The open face of a β-sheet poses two chemical problems for a binder: the edge strand offers backbone groups that need hydrogen-bond partners, and the face carries side chains that have to be covered without the help of a deep pocket. The site in this case, on a putative nickel-responsive regulator from Phycisphaerae, was made mostly of strands, with aliphatic and aromatic residues interspersed with polar ones.

The target sequence, which may be one domain of the protein, was: MSTISRIGVSLETDLLKDFDRLIARKGFAIRSDAIREMIRQSLSEERIESPSSNAVAAIFLVYDHHTSGLTRKLNEMQHNQFYHVLASTHIHLDHHNCLETIFLKGKAGEIKKLADKLSTVRGVKLSRVNLVGLVD

The starting design was a 64-residue minibinder: MDYEDEDVTMRLQRNEDGKPVWIAKVPGKKESIILPLQVPPEEITEQEKRAIAEQAKKLVDMLD

Folding the sequences together gives this model.
């Protein structure tokens, strides 16, 4: 048996405007339907990506190299029982933005934890994790 | 240990320090990217290479 609960949210006006444009493009007529579907999809993605699964992943980080904290953190990364770095690349996008891409394999849950940890480093502007393959 | 398909090539080379790198190129694009390897290339399976190559193609496309 399921019941409906009502919640209220506060959003910045420009964020809400962008959200309404996004959900209209996706074909939603009502905000609550869009929010419900987004919540269901996020929960489904979490279940599909079992934390104990072995995966190949790419972590994408955009950062301002002038803050320099990310470079030191990346140098401190070491192989452990949970993940191994396979390859990486560093691209200067412009004077204030670098793109770091880290390819690794390991436990999916640990890779997500690492990406979350890296995303909180000073100067990181964007963080994204793609699971690019599952390994046995 | 090279990787090649119709969309991307990754050629194994050594950098000036003698360490292994892949040079990723997309046919018809001028830009390439260098992928320093952090493990011996023989430890990377073909499935893992394909996954890396797919992401490397996106990076090359972004630079062009």
């Amino acid at each position: 048996m399921s019941t409906i609960s009502r919640i209220g949210v506060s959003l910045e006006t420009d964020l809400l405007k962008d959200f309404d444009r996004l959900i209209a493009r996706k074909g939603f007529a009502i905000r609550s339907d869009a929010i419900r579907e987004m919540i269901r999809q996020s929960l489904s993605e979490e279940r599909i990506e079992s934390p104990s699964s072995n995966a190949v992943a790419a972590i994408f980080l955009v950062y301002d190299h002038h803050t320099s904290g990310l470079t030191r953190k990346l140098n401190e990364m070491q192989h452990n029982q949970f993940y191994h770095v396979l390859a990486s690349t560093h691209i200067h996008l412009d004077h204030h933005n670098c793109l770091e891409t880290i390819f690794l394999k390991g436990k999916a849950g640990e890779i997500k934890k690492l990406a979350d940890k890296l995303s909180t480093v000073r100067g990181v502007k964007l963080s994204r994790v793609n699971l690019v393959g599952l390994v046995d | 240990m090279d990787y090649e398909d119709e969309d991307v090539t990754m050629r194994l080379q050594r950098n000036e320090d003698g360490k292994p790198v892949w040079i990723a190129k997309v046919p018809g694009k001028k830009e390439s990217i260098i992928l320093p390897l952090q493990v011996p290339p023989e430890e990377i399976t073909e499935q893992e290479k394909r996954a890396i190559a797919e992401q490397a193609k996106k990076l090359v496309d972004m630079l062009d």

All structures here were modelled, and every effect on binding came from a computed interface score rather than an experiment.

In the starting model, binder Ile34, Pro36 and Gln38, in and just after the fourth strand, hydrogen-bonded to target Thr89, Ser88 and Leu86, respectively. The binder's helix lay across the sheet, making contacts from Glu48 to Leu63. Each variant was made from, and compared with, the best design at that point, which I call the parent.

Changing binder leucine 37 to tyrosine was computed to be unfavorable. This loop leucine had only grazed target Leu86 and Ala87, and the tyrosine variant could not be placed on the target with confidence. Such light contacts did not explain the loss, although a bulky ring may have disturbed the loop.

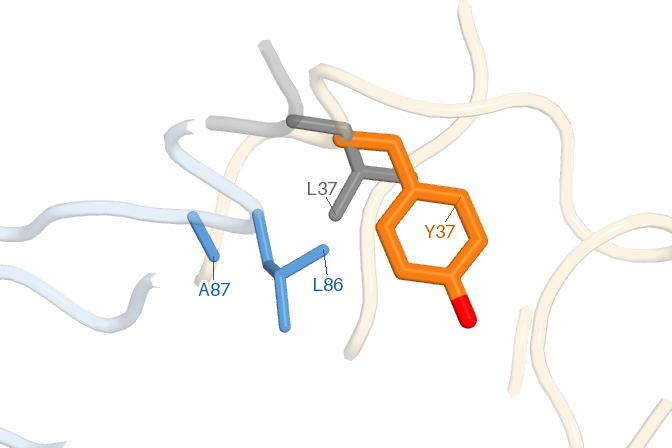
Binder leucine 37 to tyrosine near target Leu86 and Ala87, with the old side chain in gray, the new one in orange and target residues in blue. In every panel, a dashed line is a polar contact in that particular model; some don't hold up in repeat predictions, and the text doesn't count them.

The substitution of glutamate 48 to lysine in the binder's helix underperformed in silico. The glutamate had rested against target Val56 and formed a salt bridge with target Lys105, whereas the variant had no reliable bound arrangement. Reversing the charge probably turned an attraction into a repulsion between two lysines.

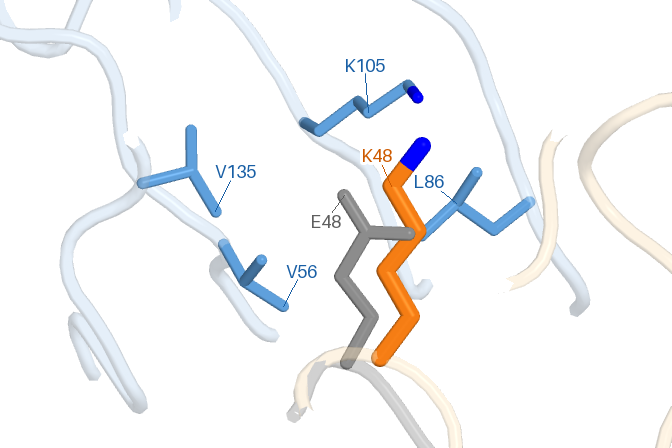
Binder glutamate 48 to lysine, overlaid on the parent's pose, with target Val56, Leu86, Lys105 and Val135.

Taking the same glutamate 48 to tryptophan was also inferior by the score. The model left this variant's placement uncertain. Tryptophan offers plenty of nonpolar surface to a neighbor like target Val56 but cannot form a salt bridge, which suggested that bulk was no substitute for the charge pair with target Lys105.

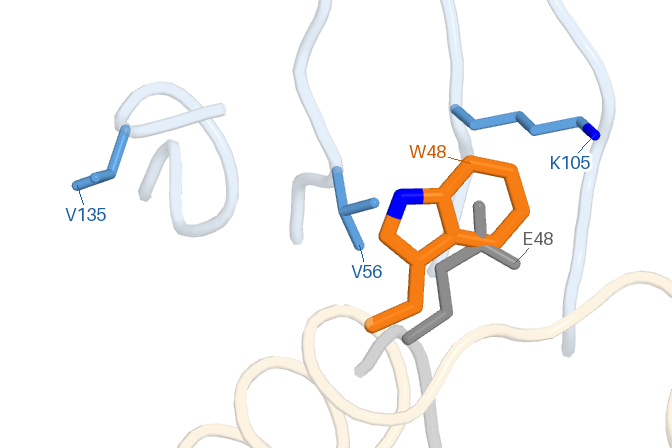
Binder glutamate 48 to tryptophan beside target Val56, Lys105 and Val135.

Back in the binder's loop, leucine 37 to arginine was computed to be unfavorable. The leucine's glancing contact with target Leu86 and Ala87 gave way to a complex that could not be modelled dependably. Since an aromatic and a charged replacement had both lost ground, the leucine may have mattered for the shape of the binder itself.

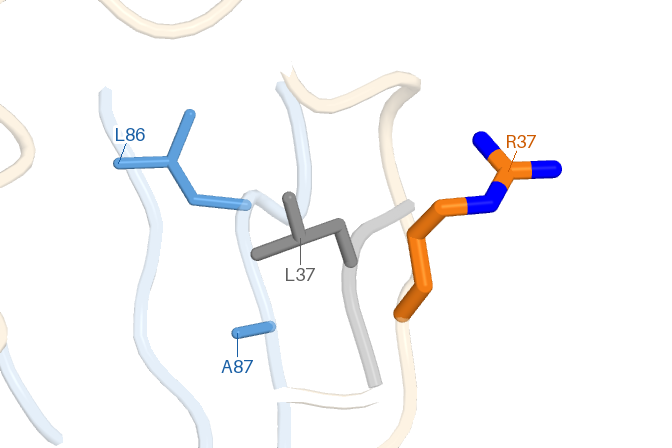
Binder leucine 37 to arginine beside target Leu86 and Ala87.

Near the end of the binder's helix, leucine 63 to phenylalanine left the score about the same. Both side chains packed against target Ile91. The larger ring found no additional partner, and the parent kept its leucine.

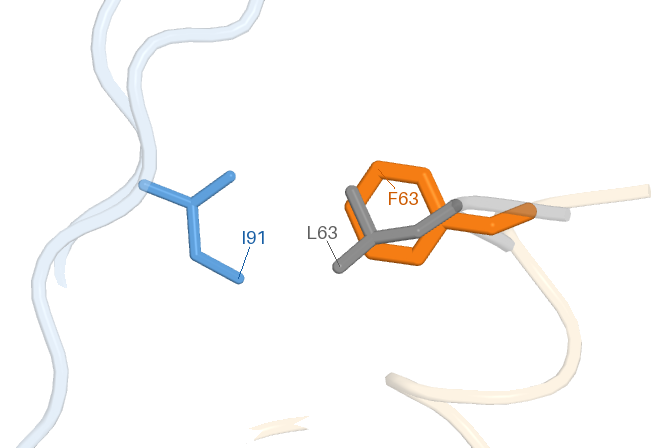
Binder leucine 63 to phenylalanine next to target Ile91.

One residue earlier, methionine 62 to isoleucine was neutral in silico. The methionine had reached target Leu99, while the shorter, branched isoleucine made no consistent contact with the target. That contact apparently contributed little, and the parent was unchanged.

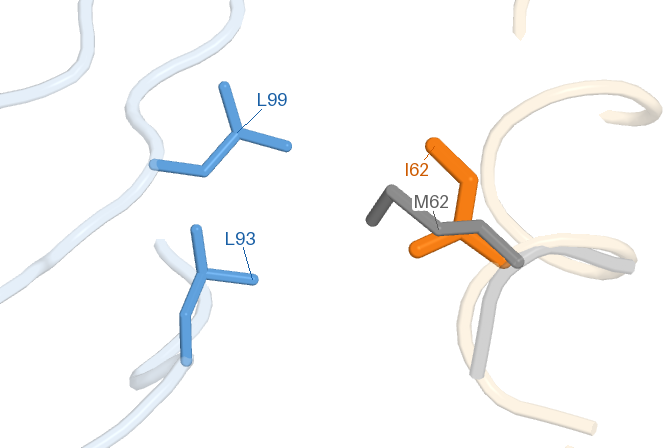
Binder methionine 62 to isoleucine with target Leu93 and Leu99.

The variant taking binder glutamine 38 to lysine was superior by the score and became the parent. Both residues lay against target Val85, Leu86 and Ala87, and both made the main-chain hydrogen bond to Leu86, so the contacts did not account for the gain. Lysine's long aliphatic stem can pack much as glutamine's does, and its charge may have helped at longer range, but that was only a guess.

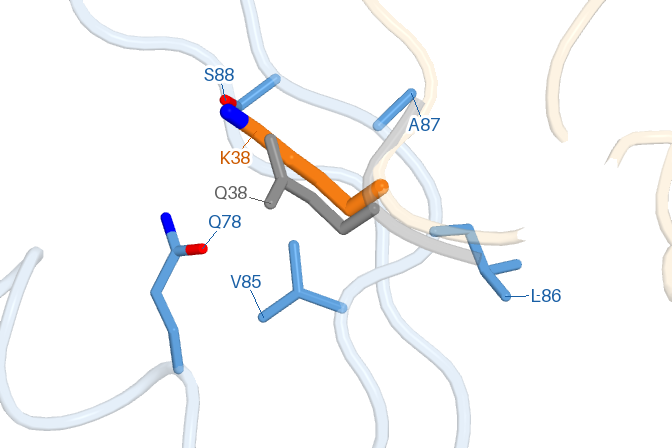
Binder glutamine 38 to lysine with target Gln78, Val85, Leu86, Ala87 and Ser88.

On the Lys38 parent, glutamine 47 to glutamate made no appreciable difference to the score and was not kept. The glutamine, in the binder's helix, had leaned on target Leu134, while the glutamate sat near the like charge of target Asp136. Any repulsion was perhaps softened by solvent or by the freedom of a residue at the end of the modelled chain.

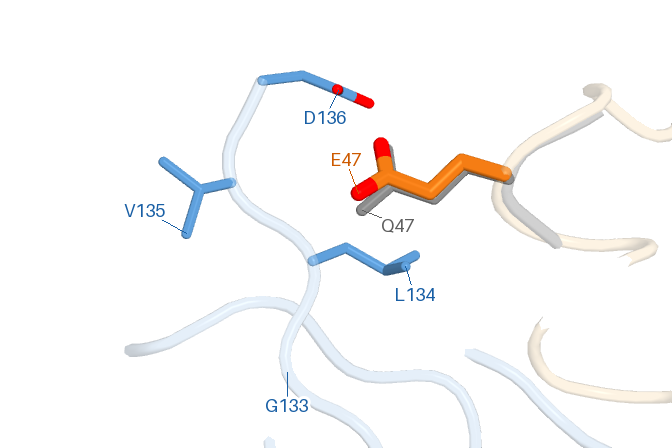
Binder glutamine 47 to glutamate near target Gly133, Leu134, Val135 and Asp136.

In the middle of the binder's helix, glutamine 55 to aspartate was computed to be strongly unfavorable. The glutamine had packed against target Ala58, Phe103 and Asn130 and hydrogen-bonded to Asn130. With aspartate, no trustworthy pose emerged. The likely cause was the cost of stripping water from a short, charged side chain on a largely nonpolar patch, possibly compounded by aspartate's poor fit in helices.

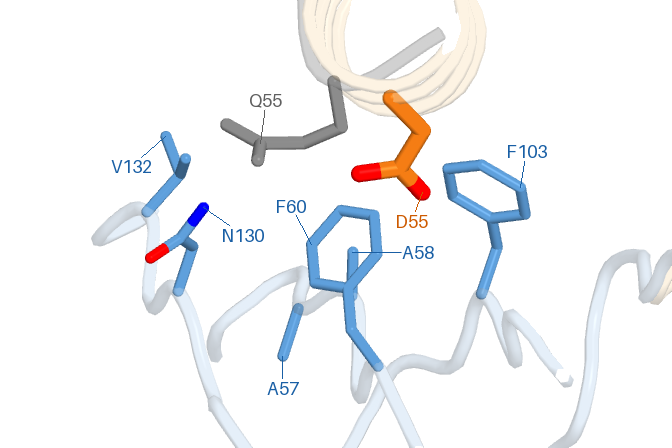
Binder glutamine 55 to aspartate, superposed on the parent's pose, among target Ala58, Phe103, Asn130 and Val132.

Shortening binder glutamate 43 to aspartate left the variant level with the parent by the score. Either acid only brushed target Lys105 from this loop position, so there seemed to be little to gain or lose. The glutamate stayed.

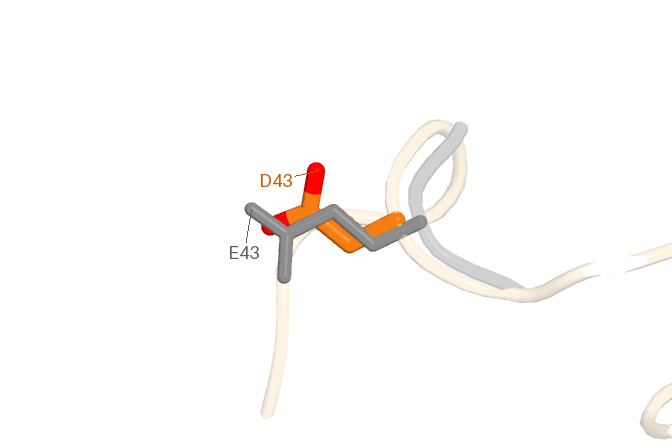
Binder glutamate 43 to aspartate, with no target residue near enough to be drawn.

The same shortening in the helix, glutamate 48 to aspartate, underperformed in silico. The aspartate still packed against target Lys105 and kept the salt bridge, but the contact with target Val56 was gone. Read alongside the lysine and tryptophan variants, this suggested that the position needed both a negative charge and the reach of glutamate's extra methylene group.

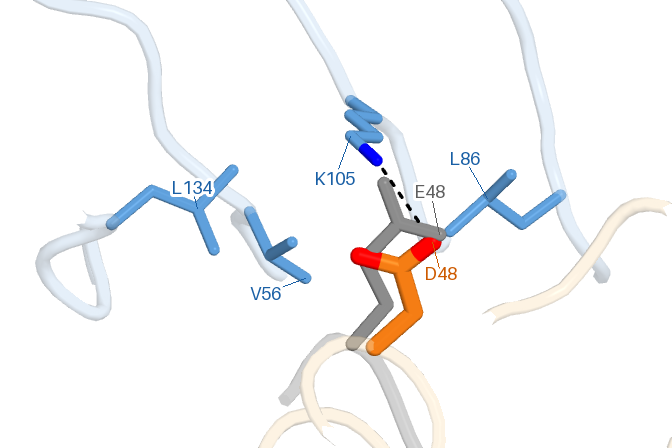
Binder glutamate 48 to aspartate with target Val56, Leu86, Lys105 and Leu134.

In the binder's fourth strand, leucine 35 to serine was far inferior by the score. The leucine had covered target Thr89 and Phe103, and without it the model could not settle on a bound position. A small hydroxyl side chain presumably left the aromatic ring poorly covered and gave less shelter to the neighboring backbone hydrogen bonds.

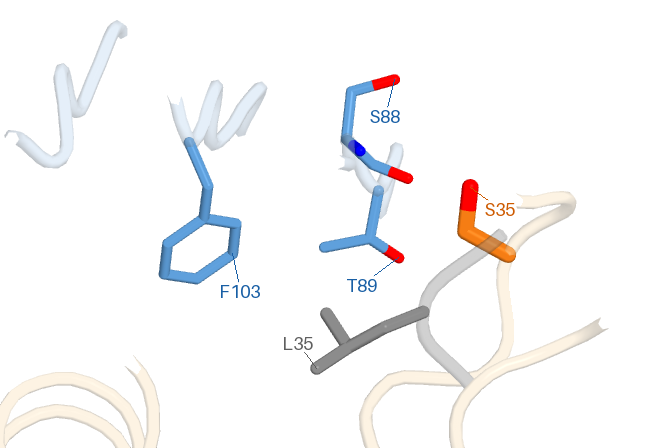
Binder leucine 35 to serine, placed on the parent's pose, with target Ser88, Thr89 and Phe103.

Converting binder lysine 58 to leucine was computed to be roughly neutral. The lysine had only skimmed target Asn130, and the leucine found no lasting partner on the target. A hydrophobic side chain generally helps an interface only when it has something to bury, and this one was not carried forward.

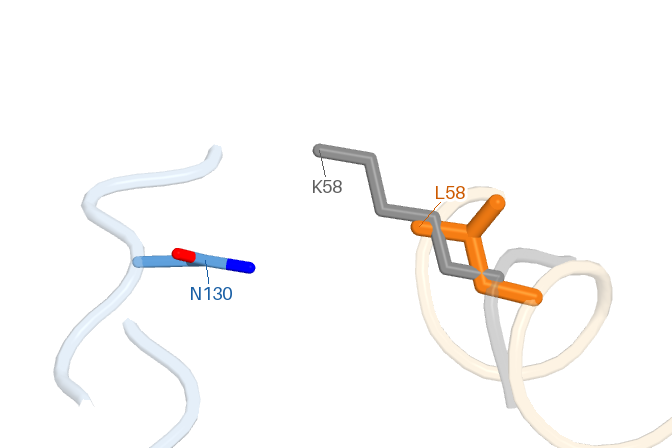
Binder lysine 58 to leucine near target Asn130.

Next to it on the helix, leucine 59 to glutamine was inferior to the parent by the score. The leucine had sat against target Ile91 and Thr101, while the variant gave no convincing bound model. An amide of similar size probably paid a desolvation cost on this mostly nonpolar part of the sheet.

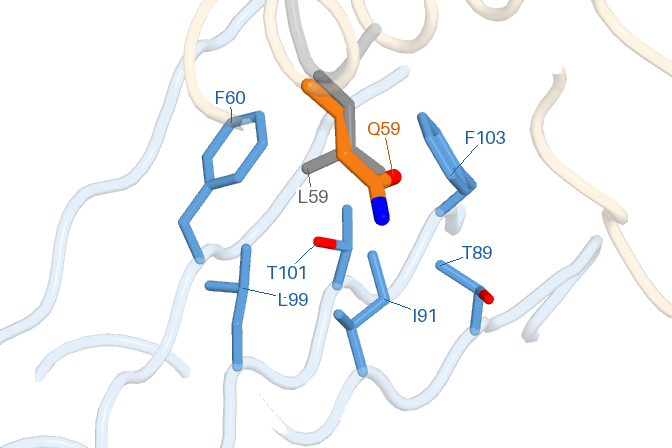
Binder leucine 59 to glutamine, overlaid on the parent's pose, with target Phe60, Ile91, Leu99 and Thr101.

Binder leucine 37 to arginine, this time made on the Lys38 parent, underperformed by a wide margin in silico. Once more, a faint contact with target Leu86 and Ala87 was exchanged for an uncertain pose. The arginine now had a positively charged neighbor, which might have added to the penalty, but the contacts offered no explanation.

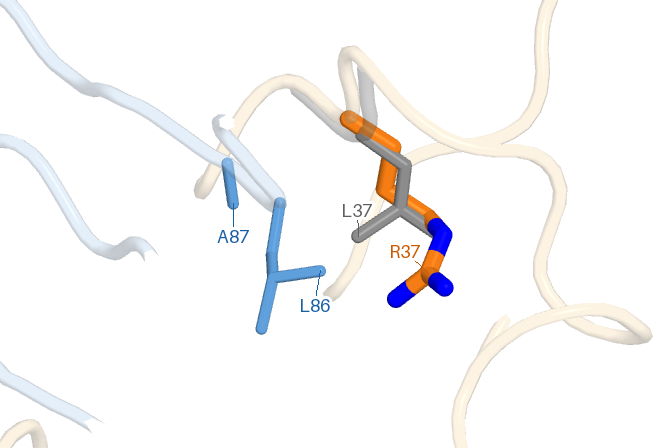
Binder leucine 37 to arginine, superposed on the parent's pose, beside target Leu86 and Ala87.

Enlarging binder alanine 56 to valine was computed to be favorable, and this variant became the parent. The alanine had scarcely reached target Phe103, whereas the valine packed against it. Elsewhere, binder Ile33 gained a contact with target Thr89, and binder Leu59 lost its contact with target Thr101. The added methyl groups plausibly filled a gap between the helix and the aromatic ring.

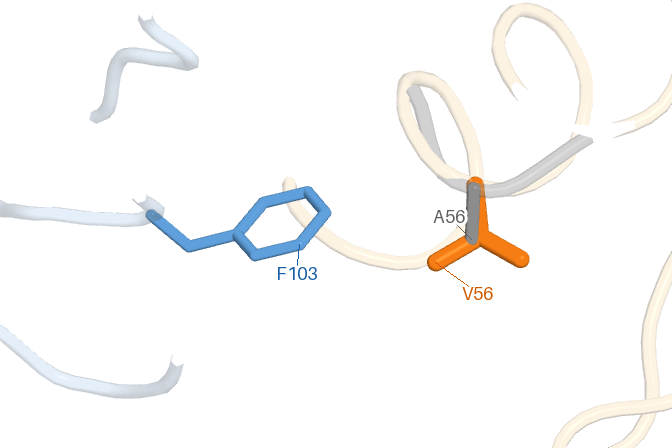
Binder alanine 56 to valine next to target Phe103.

With Lys38 and Val56 in place, binder glutamine 55 to leucine greatly outperformed the parent in silico and was kept. The glutamine had touched target Ala58, Phe103 and Val132 and hydrogen-bonded to Asn130. The leucine gave up that bond, retained the packing and extended it to target Val56, Ala57 and Asn130. Binder Pro36 also gained packing against target Thr89 as binder Ile33 lost it, and binder Glu54 came to rest on target Val132. The order at position 55, leucine over glutamine over aspartate, suggested that covering this patch with nonpolar surface was worth more than the hydrogen bond.

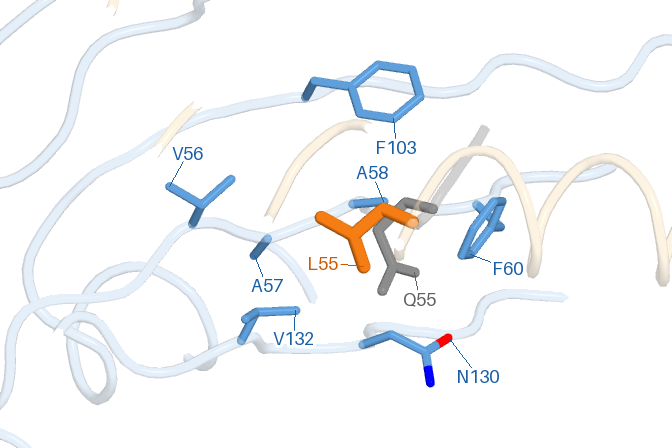
Binder glutamine 55 to leucine among target Val56, Ala57, Ala58, Phe103, Asn130 and Val132.

That variant was the best design overall, combining glutamine 38 to lysine, alanine 56 to valine and glutamine 55 to leucine. It was far superior to the starting design by the score, and its interface was predicted with confidence.

Its sequence was: MDYEDEDVTMRLQRNEDGKPVWIAKVPGKKESIILPLKVPPEEITEQEKRAIAELVKKLVDMLD

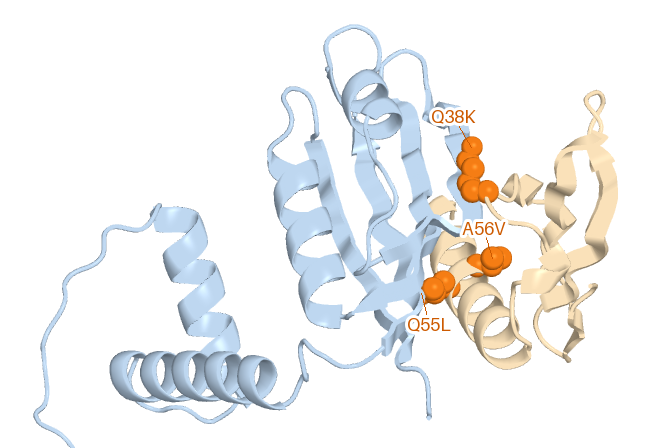
The final complex, with the target in pale blue, the binder in pale orange and the side chains that differ from the start as orange spheres.

For this target, the predictions favored a binder that paired its backbone with target Leu86 and Ser88 and surrounded target Phe103 with aliphatic side chains. Binder Leu35, Ile52, Leu55 and Val56 formed that cluster, with leucine at 55 giving the largest computed gain. Binder Leu59 continued the nonpolar surface onto target Phe60 and Leu99 in the final model. Around this core, the score preferred glutamate at binder position 48, where it reached both target Lys105 and target Val56. It also preferred lysine at 38 and leucine at 37, for reasons the contacts left unclear.

Binder positions 43, 47, 58, 62 and 63 each tolerated the one substitution tried, with no computed benefit. The predictions argued against polar replacements for binder Leu35 or Leu59, aspartate at 55, tyrosine or arginine at 37, and changes at 48 that sacrificed either the negative charge or the length of glutamate.